The target is a DUF1541 domain-containing protein from Actinomycetes.

Target sequence: MDHPADGGPVPEGMTEATDPTYPIGTEVTLTADHMAGMDGAAATIAGAYDTYTYAVDYTPTTGGDPITDHRWVVQEELADAGDGRLPDGTEVTLAAAHMEGMDGARATIVSSTEETVYVVDVEAGGMTMTNHKWVVESEIQPAP

Starting antibody Fv, numbered sequentially along each chain: VH: QVQLQESGPGLVKPSQTLSLTCSFSGFRMNNEQDILGWIRQPSGKGLEWLAYIYGTGFIFYNPSLKSRLTISKDTSKNQVSLKITSVTAADTAVYFCARLDSSRKLYWGQGTLVTVSS VL: DIQMTQSTSSLSASVGDRVTITCRASQRVRKYLAWYQQKPGKAVKLLIYYADKLQSGVPSRFSGSGSGTDYTLTISSLQQEDFATYFCQQLFNFTVTFGQGTKLEIK

The predicted pose of the binder on its target:
């Protein structure tokens, strides 16, 4: 699969946000820079959740250079991580499949946030990336 | 360490399909912030980004050329290819393979000249 | 669609001069602006990324500045090897565009 346009379902056990700043269906502008060019893109909120959200360093199971400061994975995407917010430096195993080589990779927690975290549909050059996981509230602005 | 090498036909006749291949080493396409793609420069003109592909497999085409472009990757061969259909003299250019890494640093191949002539 | 304009297509200068090359974006591009140097028959070299960060191996006489829509590349004391064409480039909202280039020629 060289052209994934859909991020797929969210992890089991996610807690839906009860009063998110950006309700589902809201049109927004992203300020996130997780992918080159993402800052400034138009998007629509597809889901809103309350959980601990982490930036991680990891080495993909498929090889290649280590990935630093990957943003983001959520608590529910960490194998055997328990319920508590993990301290920076904690080593975990990823159970996320955002990219090839992520699921099962050993990772280190770099930073964390409790912000509402969102799934978005992103407009990208005539295509839509659906169900893109994840952007946090501080990475979103209202649409112009 | 990062190496990019373009391979192309040199000469293509009008109305044919131009095919380019970039062979790369020193990195894998496994970072969502990485892109690999194609830039061209017609003689005496500026640089024009044609198409790029992310480590995730997401593809972006230059809208003005989108109907004529196809980019693809073959991860087993560490190659990214570009096809341009229905070429004309306006497609004569030096074609560069380029990689933008997660630090937004751009790596360039040496370029390969393609001339469209009958 | 974001356009990058380099209003000066050619600039004459002498070795030792301070040279400023400008680039204007049609809308804000934040810090996602880079500067490149190109000489005939040579690979394009990255000079400045994120508007003001100097690429490793590039001489410190090169600097970048600017914000919003207006960006500059400065060469503080021009050297013989600096006669080349200079391009700006942006990446914002998944769009990559280059300025038209400014050719720096010996006076």
């Amino acid at each position: 699969m060289d052209h994934p346009a859909d991020g797929g379902p969210v992890p089991e056990g996610m807690t839906e946000a009860t009063d998110p700043t950006y309700p589902i269906g809201t049109e927004v502008t992203l300020t996130a820079d997780h992918m080159a060019g993402m800052d400034g893109a138009a998007a629509t909120i597809a889901g809103a959740y309350d959980t601990y959200t982490y930036a991680v360093d990891y080495t993909p199971t498929t090889g290649g250079d280590p990935i630093t400061d990957h943003r983001w994975v959520v608590q529910e995407e960490l194998a055997d991580a328990g319920d508590g917010r993990l301290p920076d430096g904690t080593e975990v195993t990823l159970a996320a499949a955002h990219m090839e080589g992520m699921d099962g990779a050993r990772a280190t927690i770099v930073s964390s946030t409790e912000e509402t975290v969102y799934v978005v549909d992103v407009e990208a050059g005539g295509m839509t990336m659906t169900n893109h996981k994840w952007v946090v509230e501080s990475e979103i602005q209202p649409a112009p | 360490q990062v190496q990019l090498q373009e391979s192309g036909p040199g000469l293509v006749k009008p109305s044919q399909t131009l095919s380019l291949t970039c062979s790369f080493s020193g990195f894998r396409m496994n970072n969502e912030q990485d892109i690999l793609g194609w830039i061209r420069q017609p003689s005496g003109k500026g640089l024009e980004w044609l198409a790029y592909i992310y480590g995730t497999g997401f593809i972006f085409y230059n809208p003005s050329l989108k109907s004529r472009l196809t980019i693809s990757k073959d991860t087993s061969k560490n190659q990214v290819s570009l096809k341009i259909t229905s070429v004309t003299a306006a497609d004569t250019a030096v074609y560069f393979c380029a990689r933008l890494d997660s630090s937004r640093k751009l790596y360039w191949g040496q370029g390969t000249l393609v001339t469209v002539s009958s | 669609d974001i356009q990058m304009t380099q209003s000066t297509s050619s600039l004459s200068a002498s070795v030792g001069d301070r040279v400023t090359i400008t680039c204007r974006a049609s809308q804000r591009v934040r810090k996602y602006l880079a500067w490149y140097q190109q000489k005939p028959g040579k690979a394009v070299k990255l000079l400045i990324y994120y508007a003001d960060k100097l690429q490793s191996g590039v001489p410190s006489r090169f600097s970048g500045s600017g914000s919003g829509t207006d960006y500059t590349l400065t060469i503080s004391s021009l050297q013989q090897e600096d006669f080349a064409t200079y391009f700006c480039q942006q990446l914002f909202n998944f769009t990559v565009t280059f300025g038209q280039g400014t050719k720096l020629e010996i006076k």

All structures and binding effects here come from computation, not from experiment.

## Trial 1: heavy 104, light 30

Changing heavy arginine 104 to proline and light arginine 30 to lysine gives a predicted gain over the starting design. Light Lys30 keeps the salt bridge to target Asp39, while heavy Pro104 gives up the arginine's salt bridge and hydrogen bond to target Asp33. Elsewhere, heavy Glu32 trades its hydrogen bond to target His70 for a backbone bond with Ala36. The contacts do not clearly explain the gain, but the Asp33 salt bridge appears dispensable. Both replacements enter the template, the best design so far, on which the next trial builds.

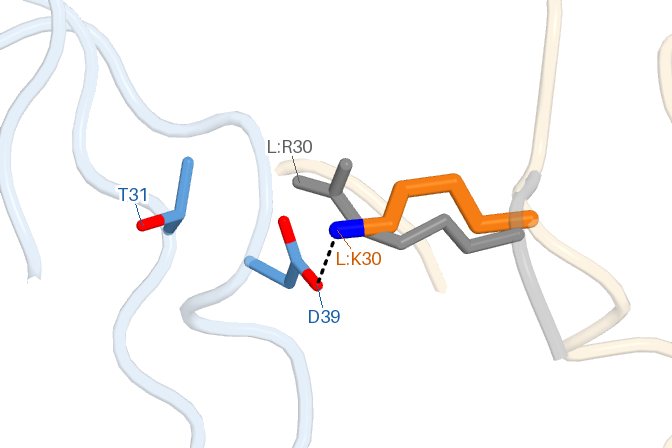
Light arginine 30 (gray) to lysine (orange), with target Thr31 and Asp39 (blue). In every panel, a dashed line is a polar contact in that particular model; some don't hold up in repeat predictions, and the text doesn't count them.

## Trial 2: heavy 56 and 103

With heavy threonine 56 to asparagine and serine 103 to lysine, the predicted effect is neutral. The asparagine rests against target Met99 as the similarly small, polar threonine does, and neither residue at heavy 103 makes a lasting contact. The template is unchanged.

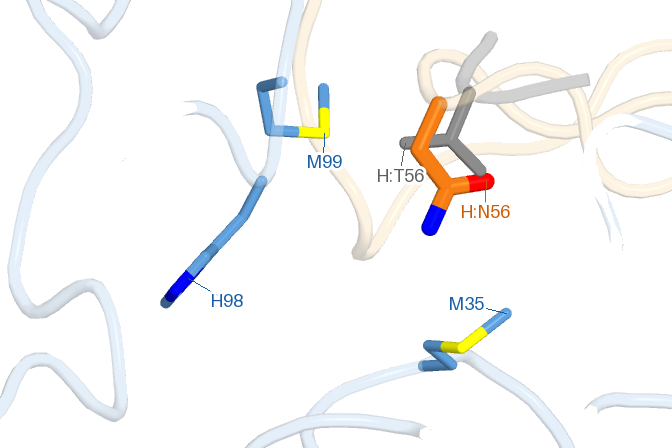
Heavy threonine 56 to asparagine, with target Met35, His98 and Met99.

## Trial 3: heavy 30, light 91

Heavy asparagine 30 to histidine and light leucine 91 to lysine produce a predicted loss. The histidine loses the asparagine's faint contacts. The leucine lies against target Ala36 and Gly37, whereas the lysine keeps only Gly37. A charge may be unwelcome beside this nonpolar stretch, though either replacement could be responsible. Neither is kept.

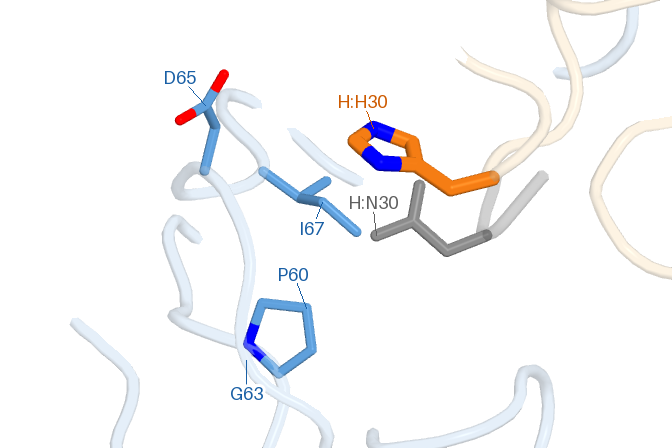
Heavy asparagine 30 to histidine, with target Pro60, Gly63, Asp65 and Ile67.

## Trial 4: heavy 31 and 56, light 93 and 96

This trial combines heavy asparagine 31 to histidine, heavy threonine 56 to asparagine, light asparagine 93 to glycine and light valine 96 to phenylalanine, and the predicted effect is positive. Heavy His31 reaches target Ile67, and light Phe96 covers target Ala36 and Gly37, where their smaller predecessors make little or no contact. Light Gly93 retains a backbone hydrogen bond to target Asp39, which needs no side chain, while heavy Asn56 only grazes target Met99. The two new rings plausibly fill spare room, although their effects cannot be separated from the rest. All four replacements join the template.

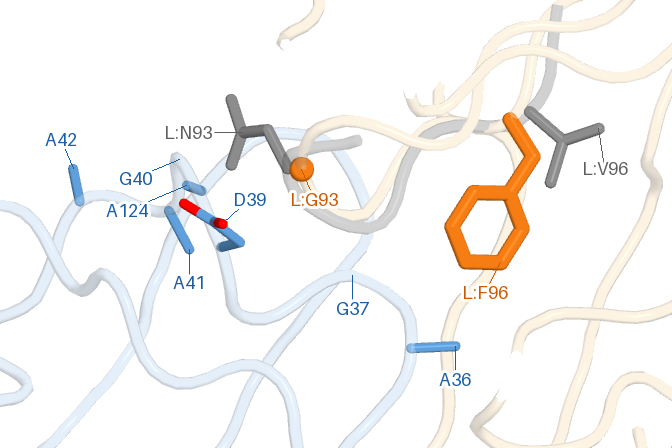
Light asparagine 93 to glycine and valine 96 to phenylalanine, with target Ala36, Gly37, Asp39 and Gly40.

## Trial 5: heavy 33, 36 and 60

Heavy glutamine 33 to aspartate, leucine 36 to valine and phenylalanine 60 to valine leave the prediction about level. The hydrogen bond from heavy 33 moves from the backbone of target His34 to that of Ala36. Heavy Val60 meets target Ala124 instead of Gly126 and Met127, and heavy 36 stays out of contact. Contacts seem to be exchanged without net benefit, and the template stands.

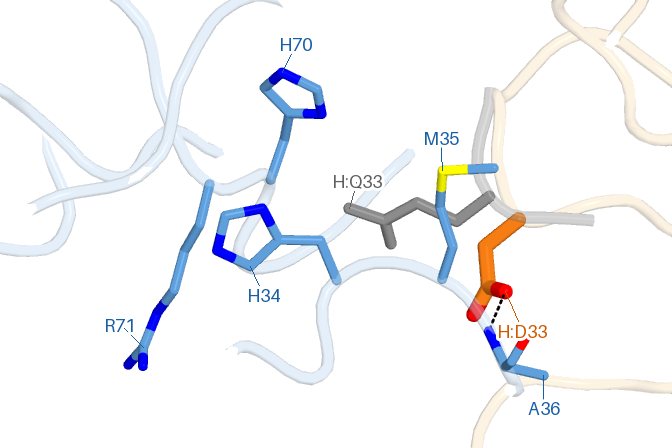
Heavy glutamine 33 to aspartate, with target His34, Met35 and Ala36.

## Trial 6: heavy 32, 60 and 103

Heavy glutamate 32 to isoleucine, phenylalanine 60 to valine and serine 103 to lysine bring a predicted gain. The glutamate lies against target His70 and Met99; the isoleucine settles among His34, Met35 and Met99. The antibody shifts, and heavy His31 gains a hydrogen bond to target His70 while heavy Gln33 loses its bond to target His34. Heavy Val60 again meets target Ala124, and heavy Lys103 has no stable partner.

A hydrophobic side chain should suit two methionines better than a carboxylate does. Since the other two replacements also appear in neutral trials, isoleucine is the likeliest contributor, though it is not tested alone. All three are carried forward.

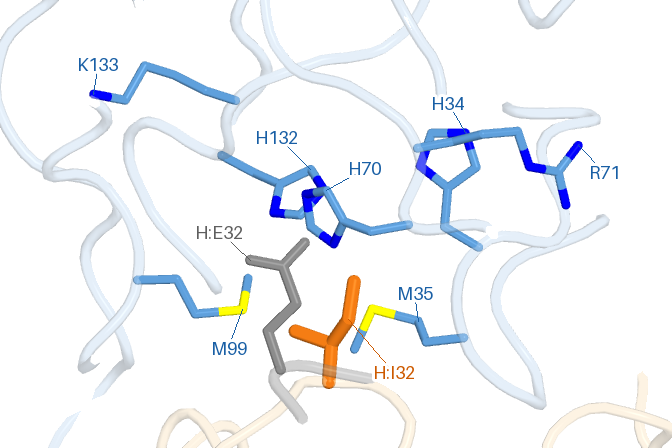
Heavy glutamate 32 to isoleucine, with target His34, Met35, His70 and Met99.

## Trial 7: heavy 31, 54 and 57, light 94

Heavy histidine 31 to tyrosine, tyrosine 54 to phenylalanine and glycine 57 to glutamine, together with light phenylalanine 94 to tryptophan, give a large predicted loss. Without a hydroxyl, heavy Phe54 loses the hydrogen bond to the backbone of target Ala36. Heavy Tyr31 bonds to target Gly63 instead of His70, and heavy Gln57 remains peripheral. Light Trp94 keeps most of the phenylalanine's contacts, but its bulk may disturb the fit. The lost hydrogen bonds could also account for the result. None is adopted.

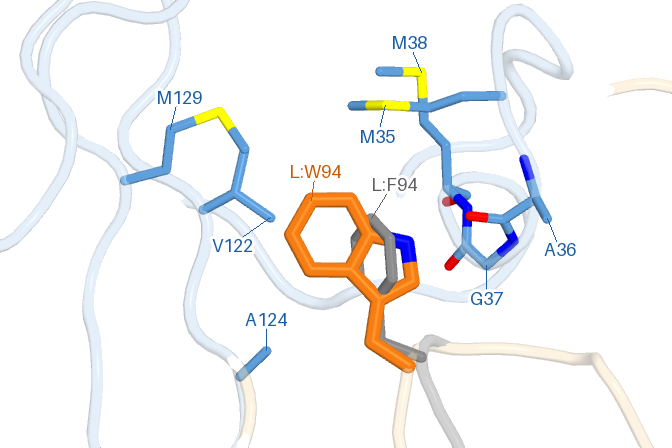
Light phenylalanine 94 to tryptophan, with target Met35, Gly37, Met38, Val122 and Ala124.

## Trial 8: heavy 31 and 32

For heavy histidine 31 to asparagine and isoleucine 32 to glutamate, both returns to the starting residues, the predicted effect is negative. The asparagine only brushes target Ile67 and makes no bond to His70. The glutamate loses target His34 and puts a charge back beside Met35 and Met99. Either change may be costly, and the template keeps its pair.

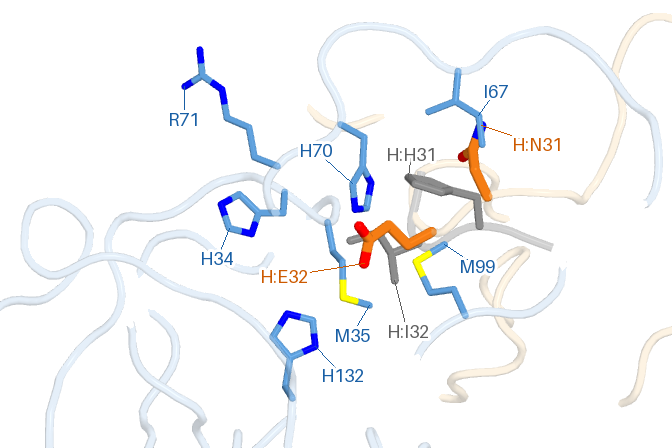
Heavy histidine 31 to asparagine and isoleucine 32 to glutamate, with target His34, Met35, Ile67, His70 and Met99.

## Trial 9: heavy 28, 54 and 58, light 92

Heavy arginine 28 to lysine, tyrosine 54 to alanine and phenylalanine 58 to tyrosine, plus light phenylalanine 92 to proline, lead to a large predicted loss. The variant cannot be placed reliably on the target, so its contacts are unknown. In the template, heavy Tyr54 and Phe58 both touch target Met35, and light Phe92 covers target Asp39 and Gly40. Removing two of these rings may strip away too much packing, and proline could distort the light-chain loop. The template is retained.

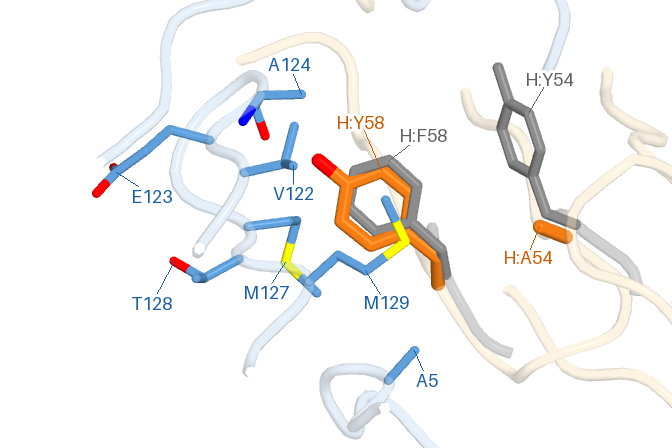
Heavy phenylalanine 58 to tyrosine and tyrosine 54 to alanine, laid onto the template's pose, with target Ala124, Met127 and Met129.

## Trial 10: heavy 31 and 33, light 94

With heavy histidine 31 to glutamine, heavy glutamine 33 to leucine and light phenylalanine 94 to asparagine, the predicted effect is strongly negative. Again no dependable structure of the complex emerges. The template's light Phe94 sits among target Met35, Met38, Ala41, Val122 and Ala124, a hydrophobic patch that a small amide would probably fill poorly. Losing heavy His31 may add to the cost. All three replacements are dropped.

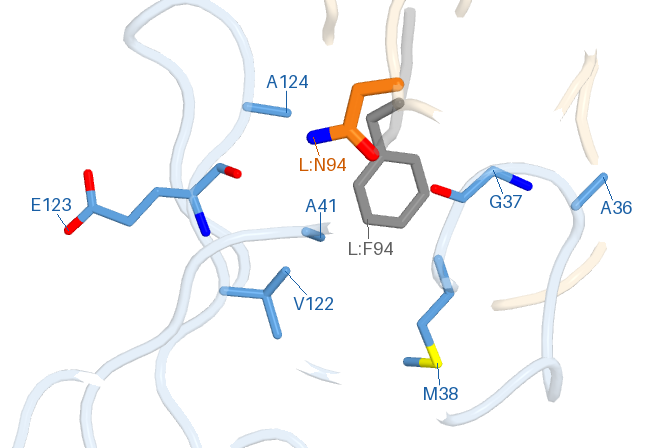
Light phenylalanine 94 to asparagine, laid onto the template's pose, with target Met38, Ala41, Val122 and Ala124.

## Trial 11: heavy 54 and 59, light 91

Heavy tyrosine 54 to leucine, heavy isoleucine 59 to aspartate and light leucine 91 to isoleucine yield a large predicted loss. Heavy Leu54 scarcely reaches target Met35 and loses the hydrogen bond to Ala36, while neighboring heavy Phe58 also parts from target Met35. The other two positions make marginal contacts at most, which points toward heavy 54 without isolating it. The template stays.

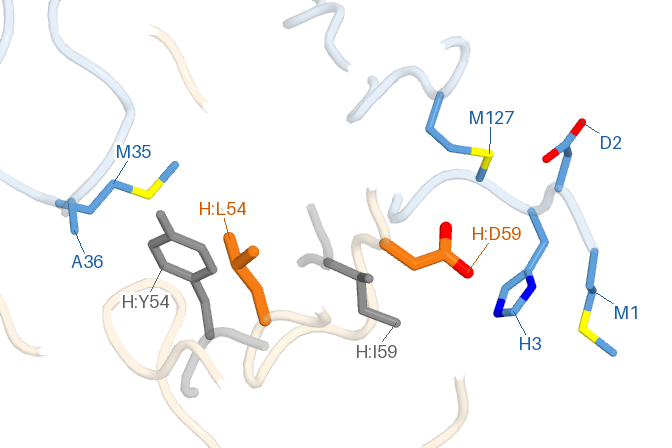
Heavy isoleucine 59 to aspartate and tyrosine 54 to leucine, with target His3, Met35, Ala36 and Met127.

## Trial 12: heavy 28 and 32

Pairing heavy arginine 28 to tyrosine with heavy isoleucine 32 to glutamate has a negative predicted effect. The tyrosine keeps target Gly64 but not Gly63, and the glutamate again loses target His34. The parallel with trial 8 supports a preference for isoleucine over glutamate here. Neither replacement is taken up.

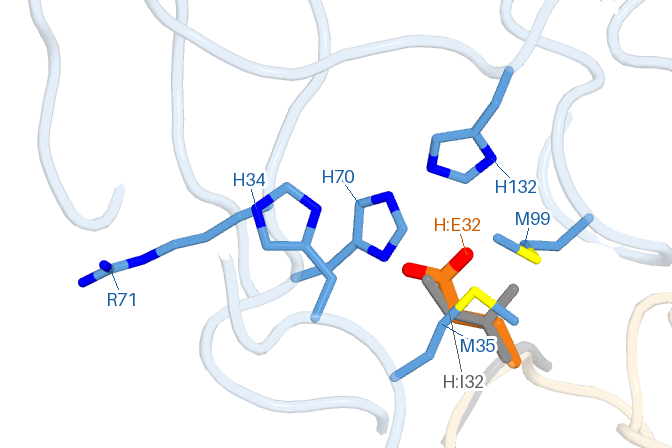
Heavy isoleucine 32 to glutamate, with target His34, Met35 and Met99.

## Trial 13: heavy 30, 54 and 101

From heavy asparagine 30 to leucine, tyrosine 54 to leucine and aspartate 101 to tyrosine comes a large predicted loss. As in trial 11, heavy Leu54 forfeits the bond to target Ala36 and most contact with Met35. Heavy 30 stays at the fringe, and heavy 101 loses a glancing contact with target Ala36. Hydrophobicity alone seems insufficient at heavy 54. The template is unchanged.

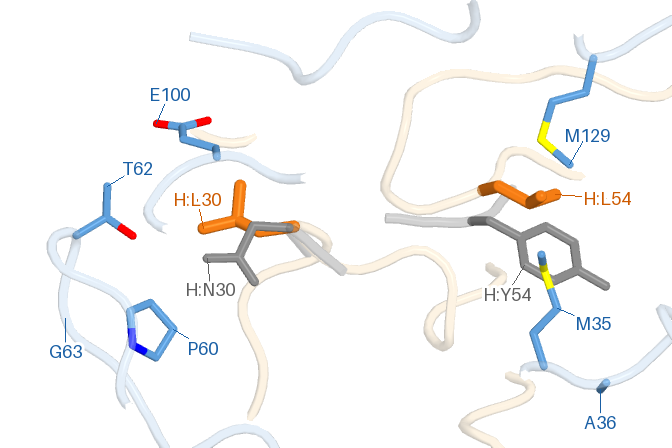
Heavy asparagine 30 to leucine and tyrosine 54 to leucine, with target Met35, Ala36, Thr62 and Glu100.

## Trial 14: heavy 32, 33 and 58

Heavy isoleucine 32 to valine, glutamine 33 to tyrosine and phenylalanine 58 to tyrosine have a strongly negative predicted effect. The shorter valine keeps only target Met99, while heavy Tyr33 takes over target His34 and Met35. Heavy Tyr58 bonds to target His132 but leaves Ala124, Met127 and Thr128, and heavy His31 loses its bond to target His70. The new contacts apparently do not repay the displaced ones, and the variant is set aside.

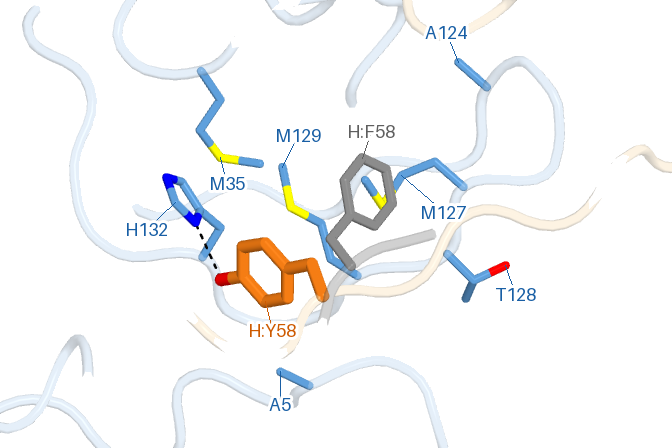
Heavy phenylalanine 58 to tyrosine, with target Met35, Ala124, Met127, Met129 and His132.

## What the target favors

The best design is the template from trial 6, which also carries the replacements of trials 1 and 4 and shows a large predicted gain over the start.

Final sequence: VH: QVQLQESGPGLVKPSQTLSLTCSFSGFRMNHIQDILGWIRQPSGKGLEWLAYIYGNGFIVYNPSLKSRLTISKDTSKNQVSLKITSVTAADTAVYFCARLDSKPKLYWGQGTLVTVSS VL: DIQMTQSTSSLSASVGDRVTITCRASQRVKKYLAWYQQKPGKAVKLLIYYADKLQSGVPSRFSGSGSGTDYTLTISSLQQEDFATYFCQQLFGFTFTFGQGTKLEIK

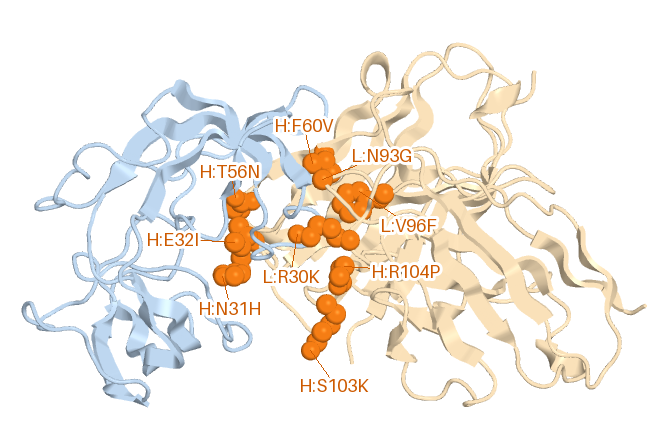
The final complex, with the target pale blue, the antibody pale orange and side chains that differ from the start as orange spheres.

The predictions favor hydrophobic cover around the target loop from Met35 to Gly40 and the nearby methionines. Light Phe94 occupies the patch formed by target Met35, Met38 and Val122, heavy Phe58 spans target Met35, Met127 and Met129, and heavy Ile32 lies between target His34, Met35 and Met99.

A few polar contacts complete the modelled interface: heavy Tyr54 to the backbone of target Ala36, heavy His31 to target His70, light Lys30 and Tyr32 to target Asp39, and the backbone of light 93 and 94 to target Gly37.

The predictions argue against glutamate at heavy 32, removing the hydroxyl or ring at heavy 54, adding a hydroxyl at heavy 58, and a bulkier or polar residue at light 94. Every trial altering heavy 54, heavy 58 or light 94 gives a large predicted loss, though always alongside other replacements. Heavy 56, 60 and 103 appear more tolerant of change.